Mutations in a minibinder designed against a Basidiobolus DUF3421 protein

A leucine in a surface loop marks the site studied here, on a DUF3421 domain-containing protein from Basidiobolus meristosporus CBS 931.73. All structures and binding outcomes were predicted by computer, and none was measured.

Target sequence: MDATKRISVPHPDLKWVPAAGGLIPEGAVQGGREKDGKPQYIARAEYRGGIHLGKAAPHLKGIAIGYDGKEITMPTYEVLCGDAMKVRWLKGEGGRIPQGWLILEGGSEADGKELFIAKTEFGSGEHIGKVGYHLGKGMCFTYDGKEKTTESYHILVHNDAPSL

Starting binder, 78 residues: NDEEENARMYRELPRLVHKYAKSIDSDEYDAAFDELIEVLKKFMDFNKGKKDKKAEAYFNAIVRAIAGIEKEYEERRQ

The leucine, target Leu23, lay against Ile37, Leu40, Lys41 and Met44 in the binder's second helix. The following binder loop reached target Glu26, and the third helix crossed target Pro18, Ala19, Ala20, Pro75 and Thr76. Every mutation was in the binder, and each mutant was made from and compared with the best design so far.

1. With p.Ile37Phe, in the second helix, predicted affinity was much lower. Isoleucine had touched target Ala20, Gly21 and Leu23. Phenylalanine kept the last two but lost Ala20, and binder Phe33 came away from target Gly21. The aromatic ring was probably too bulky to sit close against such small residues.

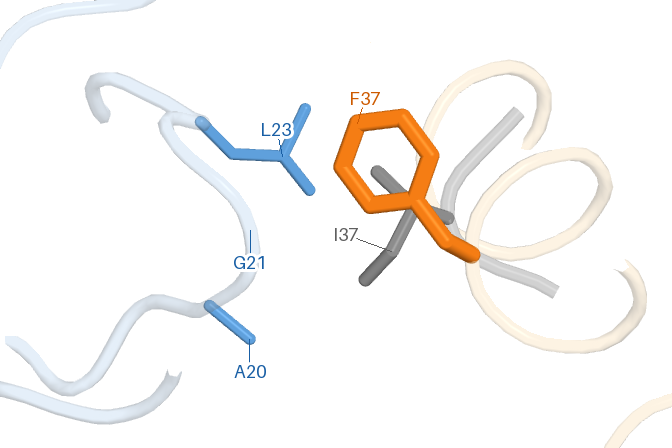
Binder p.Ile37Phe beside target Ala20, Gly21 and Leu23, with the old side chain in gray, the new one in orange and target residues in blue. Throughout, dashed lines are the polar contacts of just the one model drawn; the text follows the consensus of the predictions, so the two can differ.

2. Combining p.Met44Gln, p.Glu56Ser and p.Ala67Asp weakened the modelled interaction. In the second helix, Gln44 traded methionine's packing against target Leu23 and Ile24 for a hydrogen bond to the Ile24 backbone. In the third, Ser56 lost a faint contact with target Lys15, while Asp67 stayed against target Thr76 and added a hydrogen bond to it. Binder Lys71 also gained a salt bridge to target Glu46. The new polar contacts may not have repaid the cost of shedding water, but no single mutation could be blamed.

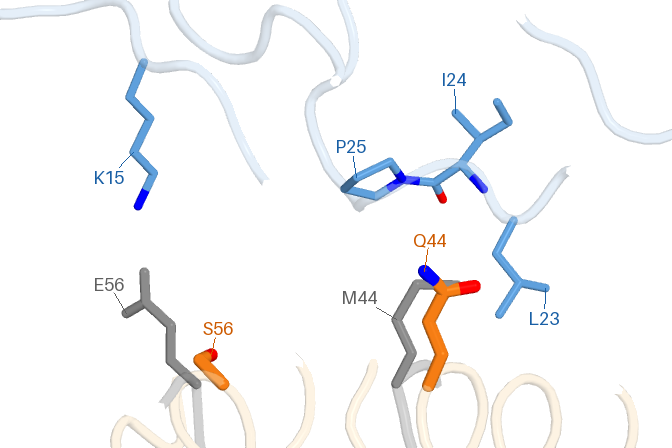
Binder p.Met44Gln and p.Glu56Ser near target Lys15, Leu23, Ile24 and Pro25.

3. The mutant carrying p.Phe33Gly, p.Leu40Lys and p.Glu56Val had far weaker predicted binding, and could not be placed reliably on the target. Phe33, in the second helix, had covered target Gly21 and Pro75, and Leu40 had met target Leu23, whereas Glu56 was peripheral. Removing a ring and putting a charge beside the target leucine were both plausible causes.

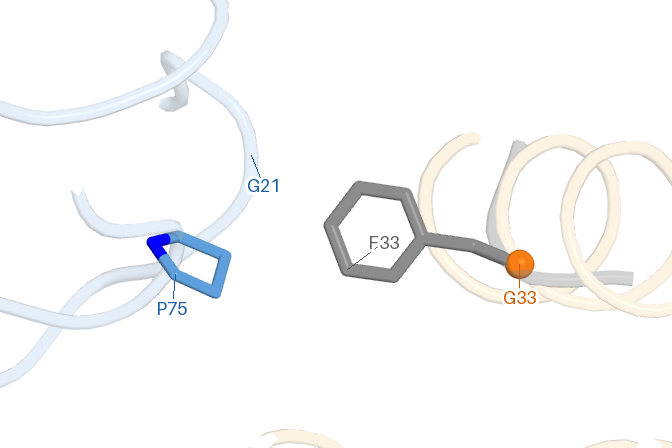
Binder p.Phe33Gly, laid onto the earlier design's pose, with target Gly21 and Pro75.

4. Predicted affinity was essentially unchanged by p.Val63Ile, in the third helix. Isoleucine retained valine's contacts with target Pro18 and Ala19 and also reached Ala20. This nonpolar stretch of strand seemed to accept an extra carbon without rewarding it, and valine was kept.

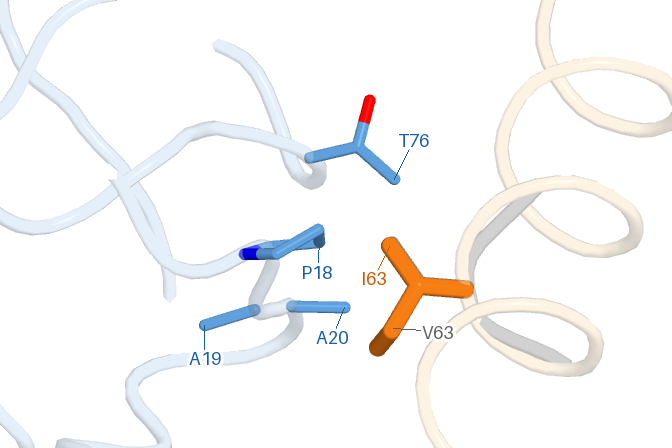
Binder p.Val63Ile with target Pro18, Ala19, Ala20 and Thr76.

5. The mutation p.Asn60Ala, one helical turn earlier, made the modelled interaction stronger. Both residues rested against target Pro18, so the contacts alone did not explain the gain. A methyl group may suit the nonpolar proline ring better than an amide does, and alanine also favors a helix. This mutant became the best design so far, and Ala60 was carried forward.

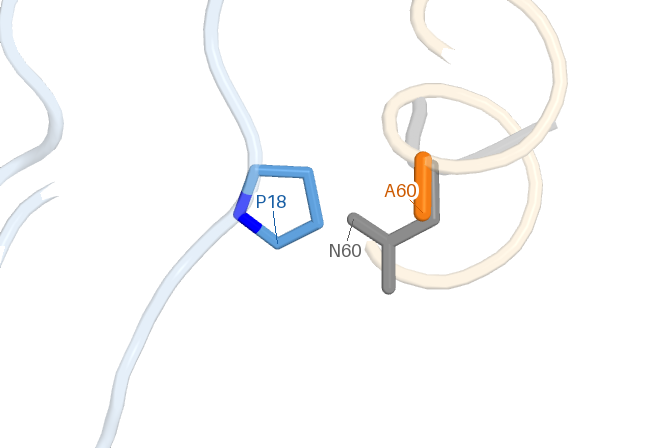
Binder p.Asn60Ala beside target Pro18.

6. On its own, p.Met44Gln left predicted binding about the same. Glutamine again replaced packing on target Leu23 and Ile24 with a hydrogen bond to the Ile24 backbone, and binder Lys48 lost touch with target Glu26. The polar bond apparently made up for the lost packing. Although the background now included Ala60, this suggested that the decline in mutant 2 involved its other mutations. Methionine stayed.

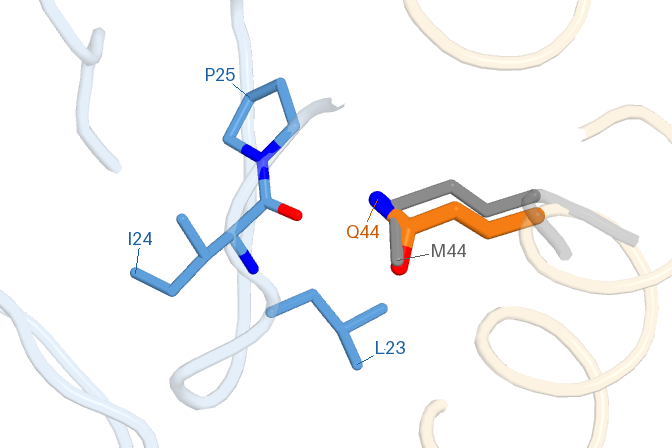
Binder p.Met44Gln with target Leu23, Ile24 and Pro25.

7. Introducing p.Ala60Asp lowered predicted affinity. Aspartate still touched target Pro18, but binder Val63 lost a contact with target Thr76 that it made in the best design so far. A proline ring offers a carboxylate no hydrogen bond, and alanine's advantage over both asparagine and aspartate suggested a preference for a small, nonpolar, helix-forming residue here.

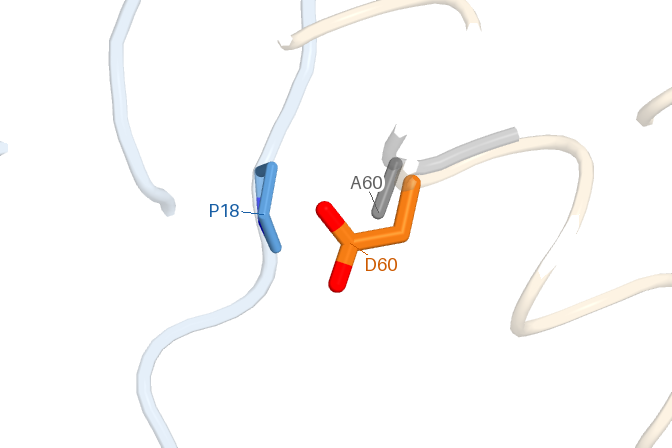
Binder p.Ala60Asp beside target Pro18.

8. Together, p.Ile37Leu, p.Leu40Ile and p.Phe59Ala weakened the modelled interaction sharply, leaving no dependable binding arrangement. All three original residues had contacted target Leu23, with Phe59 doing so from the third helix. The two isomer swaps preserved hydrophobicity but altered branching, while alanine removed a whole ring. The fit around the leucine was probably disrupted, though the individual effects were not separated.

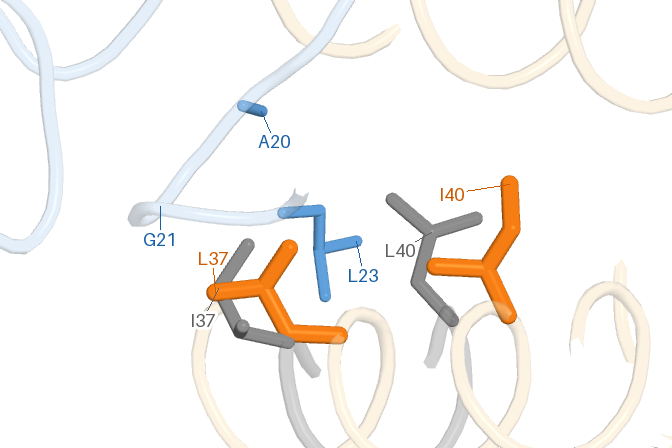
Binder p.Ile37Leu and p.Leu40Ile with target Ala20, Gly21 and Leu23.

9. Predicted binding was much weaker with p.Glu56Ala, p.Phe59Tyr and p.Ala67Gly, all in the third helix. Ala56 gave up the marginal contact with target Lys15, and Gly67 only grazed target Thr76, where alanine had packed. Tyr59 lay against target Pro18 instead of Leu23, and binder Ala60 lost its own contact with that proline. The ring's change of partner was a possible cause, but this mutant alone could not establish it.

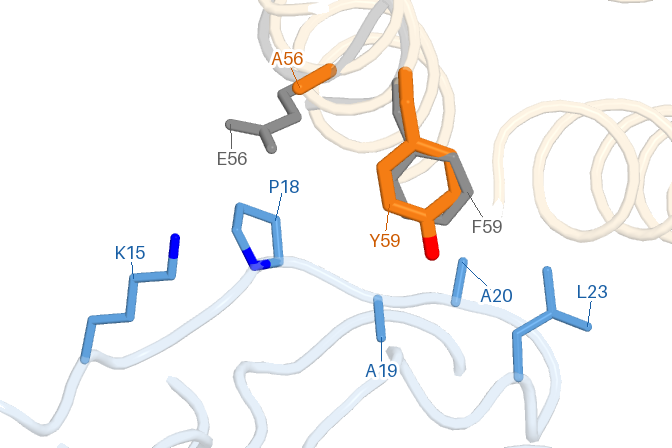
Binder p.Phe59Tyr and p.Glu56Ala with target Lys15, Pro18, Ala19, Ala20 and Leu23.

10. Farther along the third helix, p.Glu70Val made no appreciable difference to predicted affinity. Valine contacted target Pro75 as glutamate had, while binder Val63 lost target Thr76. The proline seemed to need only some side-chain carbon to lean on, with or without a charge. Glutamate was retained.

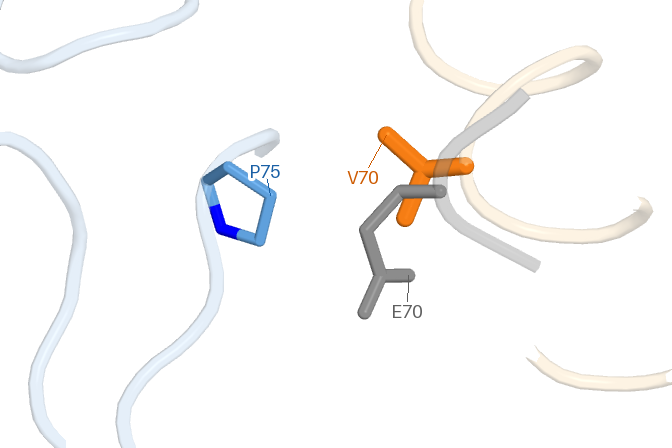
Binder p.Glu70Val beside target Pro75.

11. When p.Phe59Tyr was made alone, the modelled interaction became far weaker. Phenylalanine had packed against target Leu23, but tyrosine merely brushed Pro18, Ala19, Ala20 and Leu23. Binder Ala60 also lost target Pro18, and binder Val63 lost target Thr76. The added hydroxyl probably found neither room nor a partner in this nonpolar space and shifted the helix. This mutation could by itself have accounted for the result of mutant 9.

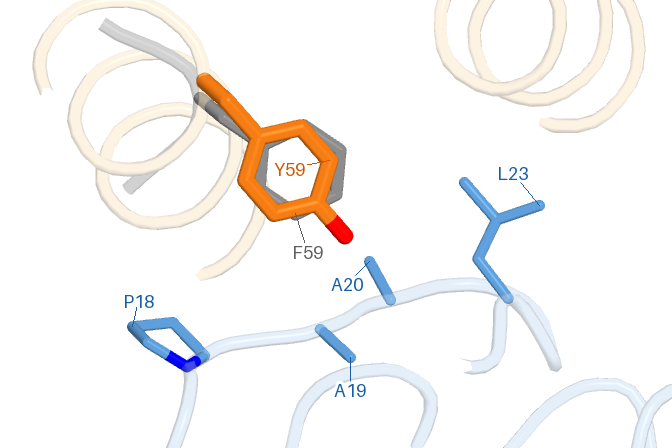
Binder p.Phe59Tyr with target Pro18, Ala19, Ala20 and Leu23.

12. In the loop between the second and third helices, p.Gly49Ala caused a large fall in predicted affinity. Glycine had formed a backbone hydrogen bond with target Glu26, whereas alanine made no lasting contact with the target. Glycine can adopt backbone angles that are unfavorable for other residues, and the loop may have needed them to present this bond.

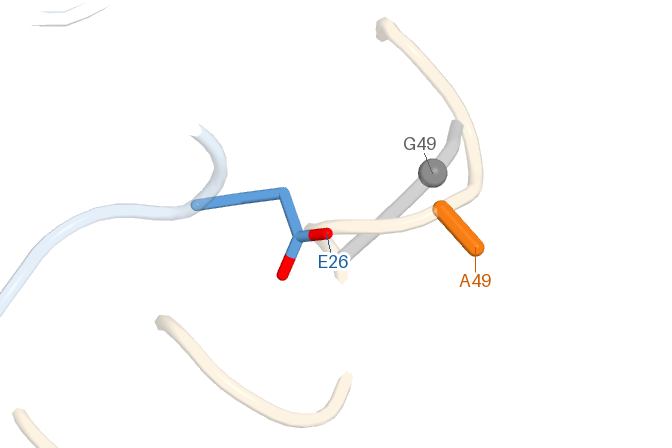
Binder p.Gly49Ala near target Glu26.

13. Predicted binding weakened greatly with p.Val63Glu, and the complex could not be modelled with confidence. Valine had sat among target Pro18, Ala19, Ala20 and Thr76. Since isoleucine had been tolerated, the likely difficulty was burying a charge against this largely nonpolar patch.

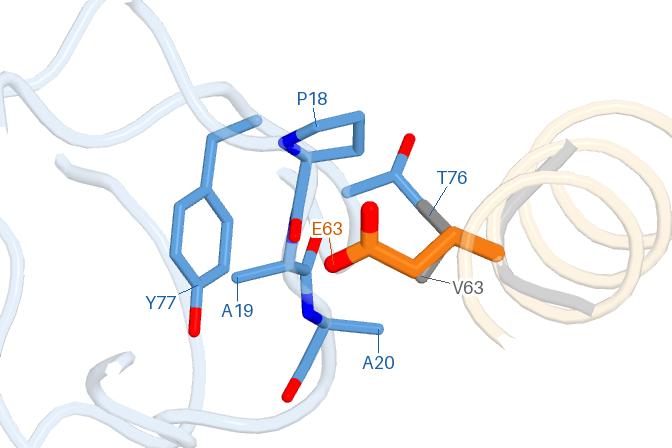
Binder p.Val63Glu, laid onto the earlier design's pose, with target Pro18, Ala19, Ala20, Thr76 and Tyr77.

14. The combination of p.Met44Leu, p.Phe59Arg and p.Ile66Val gave much lower predicted affinity and no trustworthy placement. Met44 had touched target Leu23 and Ile24, Phe59 had touched Leu23, and Ile66, in the third helix, had touched target Thr76. Given the sensitivity of position 59 to a hydroxyl, arginine was the leading suspect, although the two milder substitutions could have contributed.

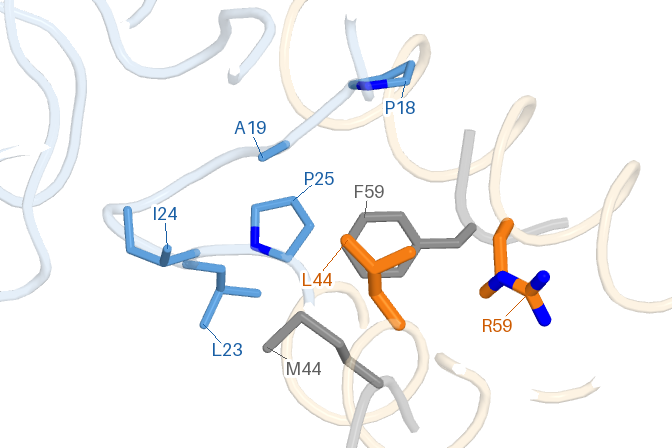
Binder p.Met44Leu and p.Phe59Arg, laid onto the earlier design's pose, with target Pro18, Ala19, Leu23, Ile24 and Pro25.

15. With p.Ile37Lys, p.Leu40Asp and p.Met44Ile, the modelled interaction was far weaker, and the binder's position was again uncertain. The three original side chains had formed a nonpolar stripe along the second helix, each contacting target Leu23. Two charges in that stripe were probably incompatible with covering the leucine, but the share of each mutation was unknown.

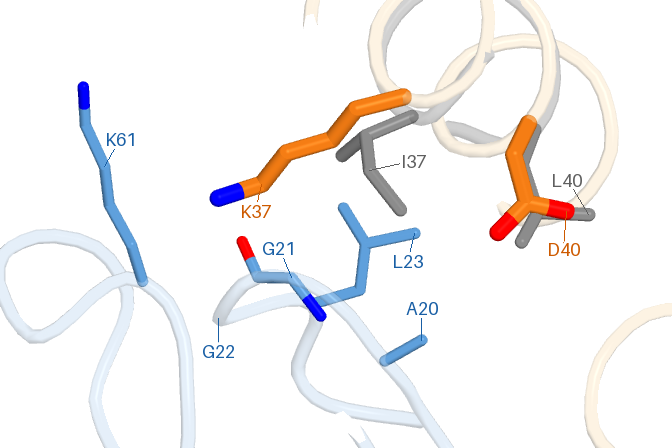
Binder p.Ile37Lys and p.Leu40Asp, laid onto the earlier design's pose, with target Ala20, Gly21, Gly22, Leu23 and Lys61.

16. Predicted affinity was higher with p.Lys48Arg, p.Ala67Gly and p.Glu75Arg. In the loop, Arg48 lay against target Glu26, as lysine had. In the third helix, Gly67 kept only a slight contact with target Thr76, and binder position 75 had no persistent target contact as either glutamate or arginine. The contacts did not explain the improvement. A more positive binder might suit target Glu26 and Glu46, but none of the three mutations was tested alone. All were carried forward.

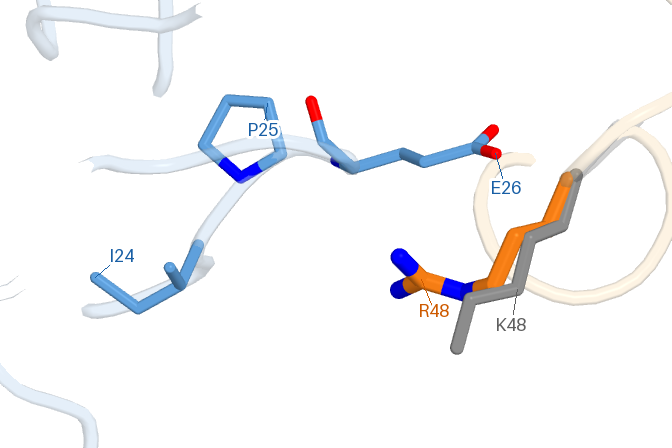
Binder p.Lys48Arg with target Ile24, Pro25 and Glu26.

Mutant 16 was the best design overall, combining p.Lys48Arg, p.Asn60Ala, p.Ala67Gly and p.Glu75Arg. Its predicted binding was much stronger than that of the starting binder, and its interface was modelled with confidence.

Final binder sequence: NDEEENARMYRELPRLVHKYAKSIDSDEYDAAFDELIEVLKKFMDFNRGKKDKKAEAYFAAIVRAIGGIEKEYERRRQ

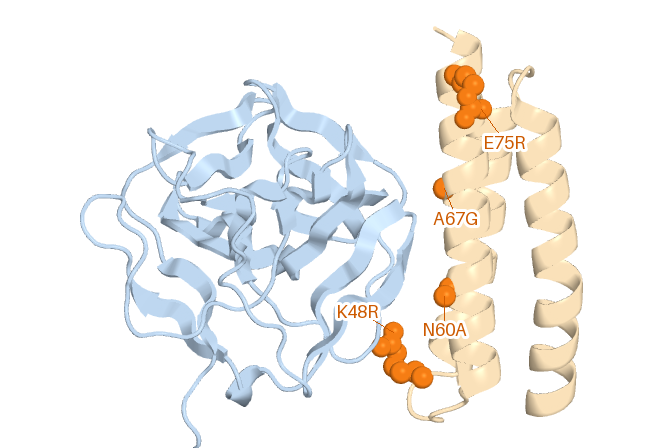
The final complex, with the target in pale blue, the binder in pale orange and side chains that differ from the start as orange spheres.

For this target, the predictions favored a close, nonpolar fit around target Leu23, built from binder Ile37, Leu40, Met44 and Phe59, with Lys41 alongside. Ile37 and Phe59 had the clearest support, while the cases for Leu40, for Phe33 over target Gly21 and Pro75, and for Ile66 against target Thr76 rested on contacts and combined mutants. Across target Pro18 to Ala20, the predictions favored alanine at binder position 60 and valine or isoleucine at 63. At target Glu26, they favored binder Gly49 for its backbone hydrogen bond, with a basic residue retained at 48. There was some latitude at binder positions 44 and 70, which accepted glutamine and valine respectively. The changes to avoid were an aromatic ring at binder position 37, an added hydroxyl at 59, an acidic residue at 60 or 63, even a methyl group at 49, and probably any charge buried against target Leu23.